# Side-chain replacements in a minibinder against an antitoxin domain protein

The starting design is a 72-residue minibinder that rests two helices against its target, an antitoxin Xre/MbcA/ParS-like toxin-binding domain-containing protein.

Starting design: KSRVLNALRRIARRLQAMLHAAKRAGASPEVVRFLEREVQETEYDIVEAAKNPGFKRRMARILGVPLSDDDQ

Target: MKPNWAYVWEYTYPDTEDRTSTFFPLTVSEFVSYIGFAPEEVDARALEETKVDRNVVPLKDPFVKHAPTMPSFVAPSDTELREMWRAHRDPEVRRLILEIVMLRKSLVKIMDWWETWDRNAKDKGELGGPLGPFHRLLHLLRDEMRRAGMY

The two are predicted to dock like this:
């Protein structure tokens, strides 16, 4: 099997002066997907010393969380909830299923609200800065949605 | 082009601009680390969404963005 080399990339977007790097080693394809430009359009440089074979070292989610005070479980999918609804006519079971569905819809609404404020802000300082409640809310939402199997 | 990936790229670029501004302003290591974490999470999400149609569909739902023909 041929290696599929991934590297940390240094780059500069065309409309900025700020030189930055990726946090993960990325293949050329992954890097292009990430930035939305060809490597030469962003003056990209692959850092050879950081290389890993993507076929051996997968890209890992660095922020997976667990709920240690409960037994391990997997959140039911929307399909599983529909099947449970059909199988269980008990009003109390159906009420619990509806509560889960409504809580999931609420998480989507809160994320939509966050995105709207982020898109419309003229200056990110208006949103209370990097450790302000606005950006802490994003982190919390991502963590909760991952736990719930929503992404 | 994918509306989901472009929405995520817009978030990533905003977070990177905030990170660079915080570094130029001499922000505390706590502030810098927080922004770096947010950029790292978004970088992962973009790369995964590009490879994984199920993940991309979930991101579209979360972001409130319709799937394009390229997203299917």

On binder helix 1, R13 and R24 form salt bridges with target D15 and D18, respectively. On helix 2, E43 hydrogen-bonds to the backbone of target F23 and F24, Y44 lies against target F24 and the L59–P62 loop, and K51 pairs with target E30.

All structures are models, and all binding effects are predicted from them rather than measured. Each step is compared with the reference, the best design so far, and its replacements are kept only if it improves on that design.

## R14V

With R14V, the binder is predicted to hold the target about as firmly. Neither side chain makes a steady contact, and although the pose shifts and binder E38 gains a salt bridge to target R136, there is no net benefit.

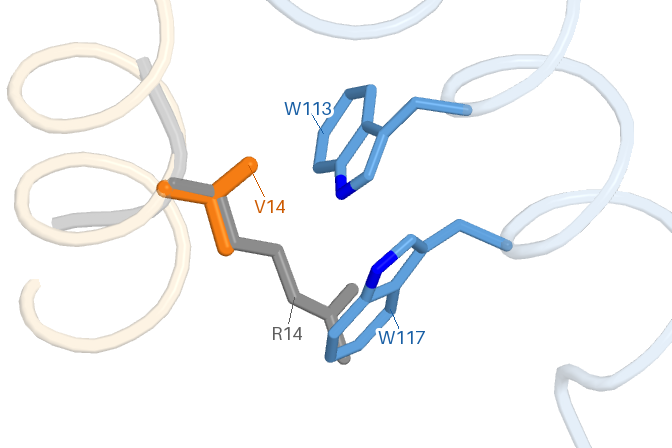
R14V near target W113 and W117, with the old binder overlaid on the new pose, the old side chain gray, the new one orange and target residues blue. Dashes in these pictures mark polar contacts in a single prediction; some don't hold up in repeat predictions, and the text doesn't count them.

## R14T, H20K and E41L

The R14T, H20K and E41L variant is expected to bind about the same. In a shifted pose, binder K20 adds a salt bridge to target D18, L41 reaches beyond target F63 to P62 and H139, and T14 stays uninvolved. Added contacts alone evidently do not guarantee a gain.

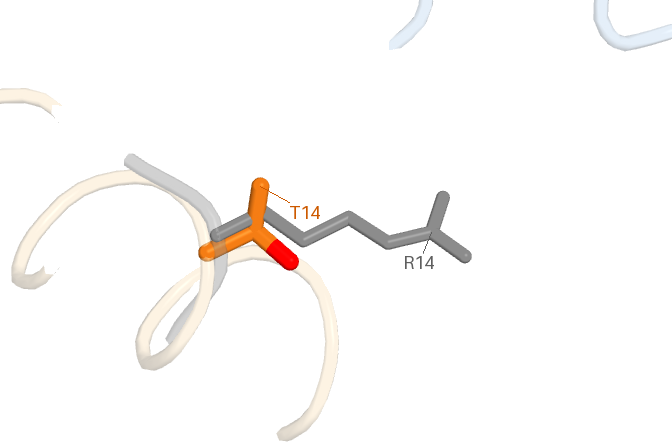
R14T, with the old binder overlaid on the new pose and no target residue near enough to draw.

## R13K

As for R13K, the modelled binder ends up binding about as well as before. Lysine preserves both the packing against target Y13 and the salt bridge to D15, suggesting that either long, positive side chain serves here.

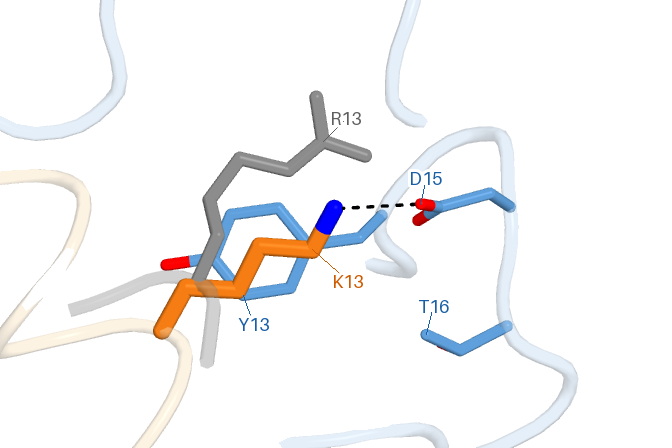
R13K beside target Y13, D15 and T16.

## R13Q, R24K and Y44L

Incorporating R13Q, R24K and Y44L reduces predicted affinity. The salt bridges to target D15 and D18 disappear, and the smaller binder L44 no longer reaches target D61 or P62. The shifted pose also separates binder K51 from target E30. Any of these losses could contribute.

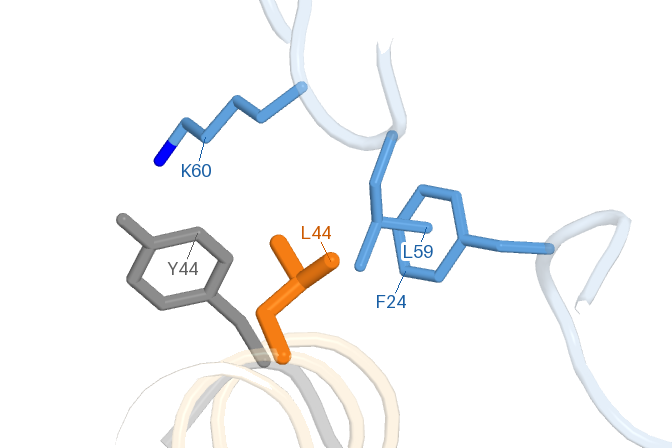
Y44L with target F24, L59 and K60, the old binder overlaid on the new pose.

## R13D and Y44E

The computed outcome of R13D and Y44E is a large loss of binding. No reliable pose emerges, but in the reference arrangement binder D13 would face the like-charged target D15, and E44 would put a charge against nonpolar target F24 and L59. Both are plausible penalties.

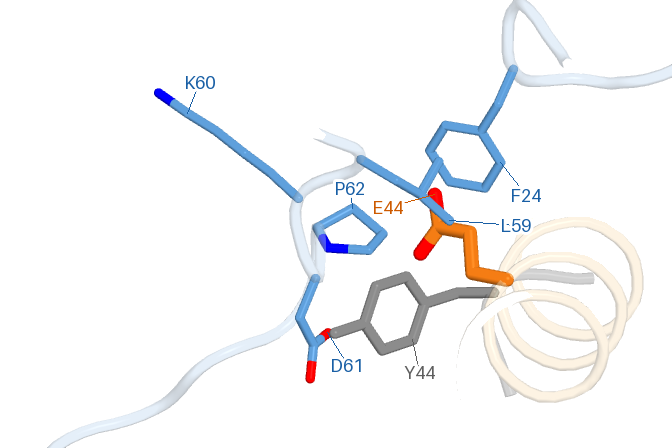
Y44E overlaid on the reference pose, with target F24 and L59–P62.

## E38D

With E38D, the predicted hold on the target is essentially unchanged. Glutamate has no steady partner here, whereas the shorter aspartate hydrogen-bonds to target H139, apparently to little effect.

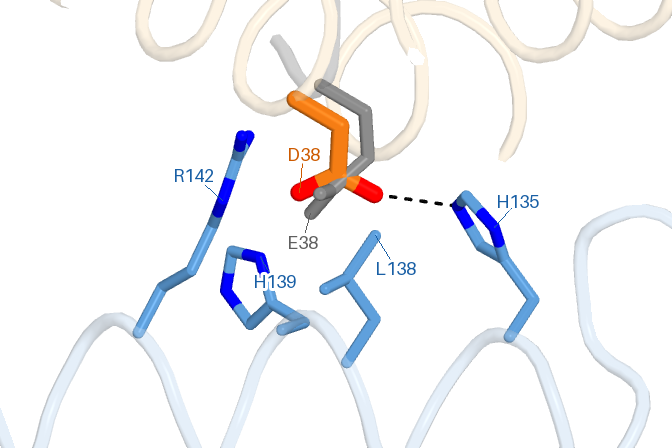
E38D among target H135, L138, H139 and R142.

## I11Y and Y44M

The I11Y and Y44M variant is expected to bind worse. Binder position 11, previously uninvolved, now lies against target P133, F134 and L137, but M44 loses target D61 and P62, and the pose shifts. The parallel with Y44L suggests that the tyrosine's reach matters, though neither step isolates it.

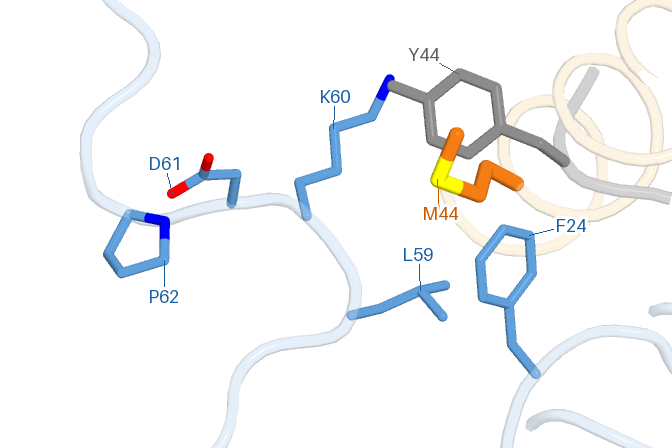
Y44M beside target F24 and L59–P62.

## A12M and Q40M

As for A12M and Q40M, the binder ends up binding better in the prediction, and this variant becomes the reference. Binder M12 settles against target Y34, which alanine only grazes. M40 keeps target F23 and F24 and adds P62, which binder E41 also meets in the shifted pose. Flexible, nonpolar methionines plausibly suit these ring-rich surfaces, but their contributions cannot be separated.

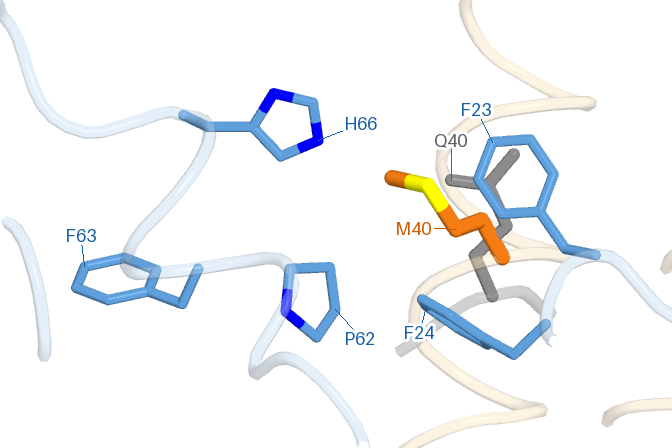
Q40M with target F23, F24, P62, F63 and H66.

## I11M

Incorporating I11M leaves predicted affinity about where it is. Neither isoleucine nor methionine touches the target consistently in this comparison.

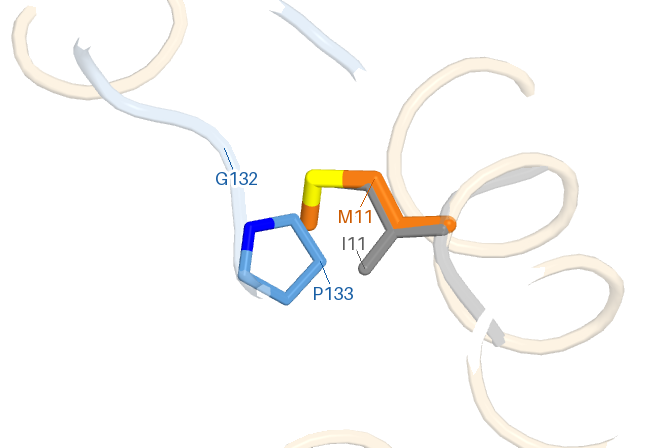
I11M near target G132 and P133, the old binder overlaid on the new pose.

## I11V, Q16K and E43D

The predicted result of I11V, Q16K and E43D is a large loss of binding, with no dependable pose. In the reference, binder Q16 hydrogen-bonds to target Y11, E43 bonds to the backbone of target F23 and F24, and I11 has no steady partner. Aspartate may be too short to reach that backbone, although the new charge at binder position 16 could also hurt.

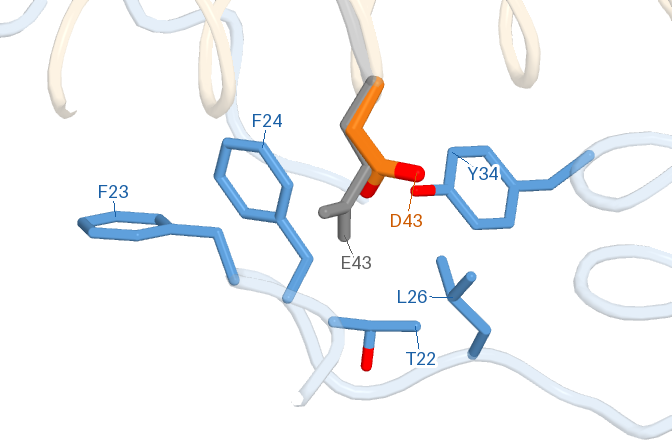
E43D overlaid on the reference pose, with target T22, F23, F24, L26 and Y34.

## R24N and A50I

With R24N and A50I, the binder is predicted to hold the target less firmly. Binder position 24 gives up a marginal contact with target D18, while I50 rests against target S33, which alanine only brushes. The added bulk might cause the accompanying shift in pose, but the contacts do not clearly explain the loss.

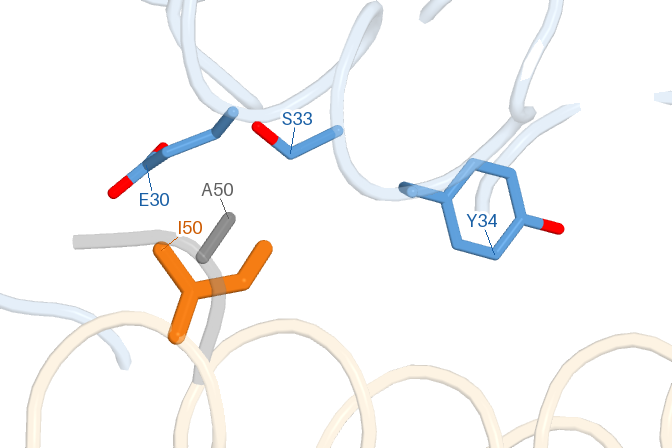
A50I beside target E30, S33 and Y34.

## R14N and E43W

The R14N and E43W variant is expected to bind far worse and cannot be placed reliably. Binder position 14 lacks a steady contact and tolerates other replacements, so suspicion falls on tryptophan, which exchanges the backbone-binding carboxylate for a bulky ring system.

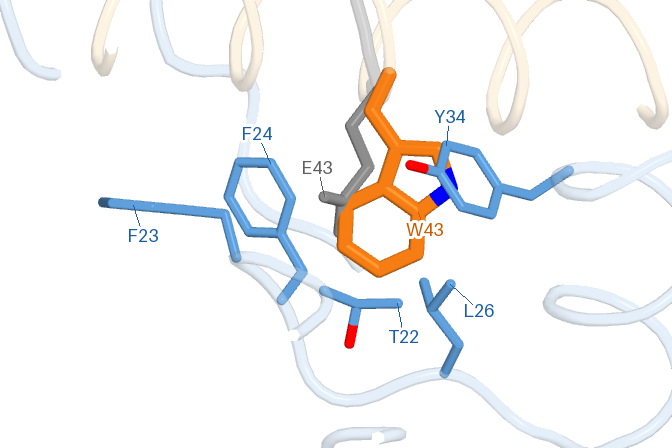
E43W overlaid on the reference pose, with target T22, F23, F24, L26 and Y34.

## E43Y

As for E43Y, the modelled binder ends up binding far worse, again without a trustworthy pose. This step isolates binder position 43. Although target F23, F24 and Y34 make the surroundings aromatic, the site appears to need glutamate's slender shape and its ability to accept backbone hydrogen bonds.

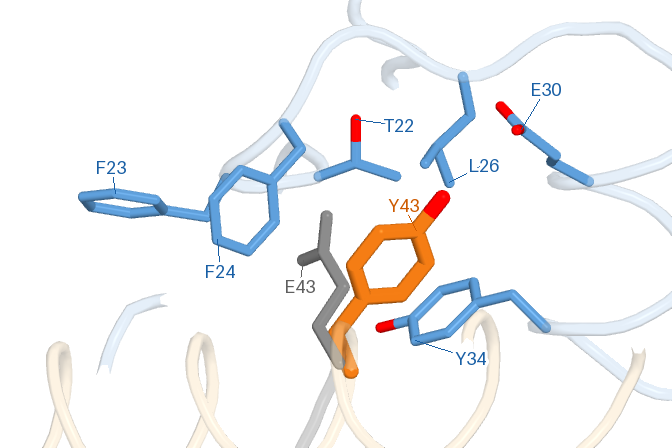
E43Y overlaid on the reference pose, with target residues including F23, F24 and Y34.

## E38Q

Incorporating E38Q raises predicted affinity and gives a new reference. Glutamate only skims target R136, whereas glutamine both hydrogen-bonds to and rests against target H139. Since aspartate also bonds to H139 without benefit on the earlier reference, the neutral amide or the added packing may be what helps.

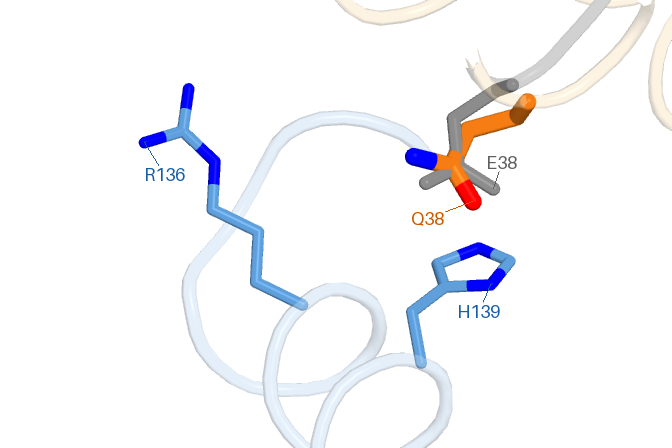
E38Q with target R136 and H139.

## K1S, D45N and V65I

The computed outcome of K1S, D45N and V65I is improved binding, and all three enter the reference. The pose shifts, and binder position 45 trades salt bridges with target R142 and R146 for packing against target F63. Binder loop positions 1 and 65 make no steady contact before or after, so D45N is the likeliest cause, though it is not tested alone.

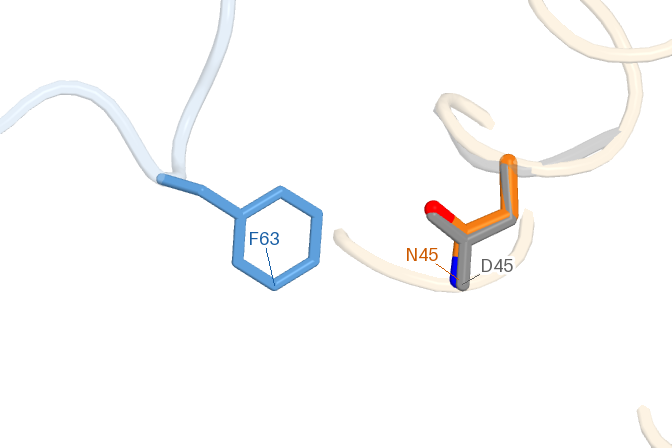
D45N beside target F63, the old binder overlaid on the new pose.

## A17H, H20S and I46N

With A17H, H20S and I46N, the predicted hold on the target is far weaker. The contacts explain little of this: binder H17 gains packing against target D15 and T16, S20 keeps a hydrogen bond to target D18, and N46 still meets target Y34. Possible costs are a polar amide against that aromatic ring, and packing lost between binder position 20 and target D18 and between binder R13 and target Y13.

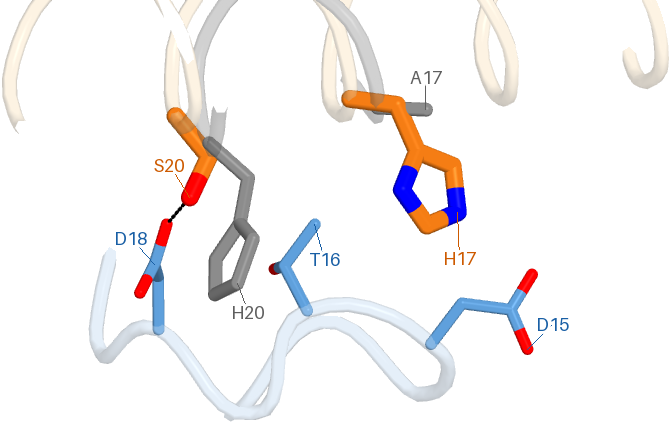
H20S and A17H with target D15, T16 and D18.

## F34L

The F34L variant is expected to bind about the same, so the reference stands. Leucine gives up phenylalanine's contact with target L137 and only grazes L141. Changes elsewhere, including a salt bridge from binder R14 to target E126, may compensate.

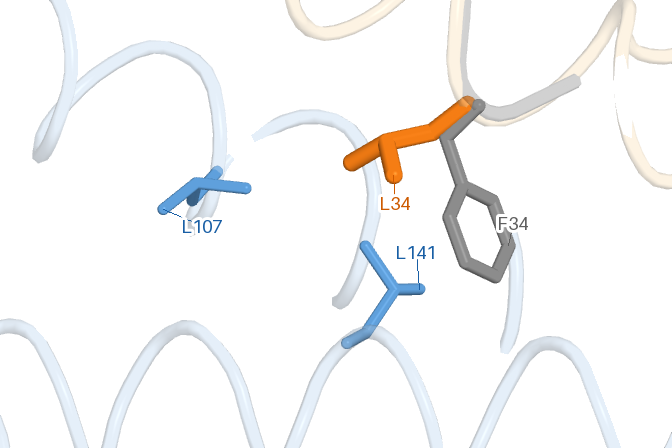
F34L near target L107 and L141, the old binder overlaid on the new pose.

## K1S, A12M, E38Q, Q40M, D45N and V65I together

The best design carries these six replacements. It is predicted to bind far better than the starting design, through a confidently modelled interface.

Final design: SSRVLNALRRIMRRLQAMLHAAKRAGASPEVVRFLERQVMETEYNIVEAAKNPGFKRRMARILGIPLSDDDQ

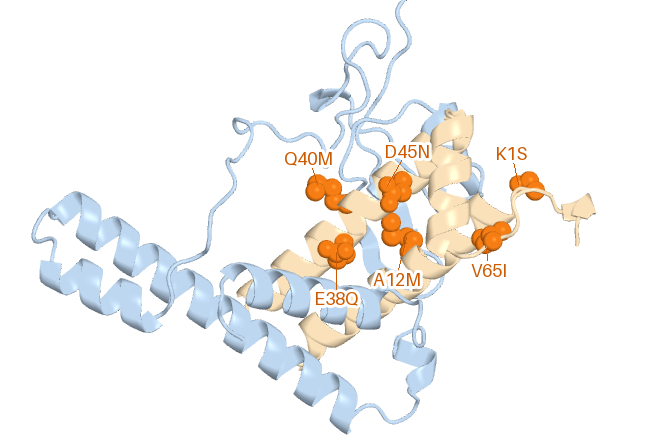
The final complex, with the target pale blue, the binder pale orange and side chains that differ from the start as orange spheres.

The predictions favor an interface built around binder helix 2. The clearest preference is for glutamate at position 43, bonded to the backbone of target F23 and F24, as every variant with a shorter or aromatic residue there fares far worse. Tyrosine at binder position 44 spans target F24 and L59–F63, and variants replacing it all lose ground, though always alongside other changes. Around these, the models favor nonpolar packing, with binder M12 and I46 against target Y34, and M40 against target F23, F24 and P62.

Designs with neutral amides in place of acids at binder positions 38 and 45 are also favored, although Q38 has no steady contact in the final pose. On helix 1, the predictions support keeping arginine or lysine at position 13 opposite target D15, and histidine or lysine at position 20 opposite target D18, while position 14 is tolerant. They argue against disturbing binder E43, shortening Y44 or placing polar groups where nonpolar side chains cover the target's aromatic rings.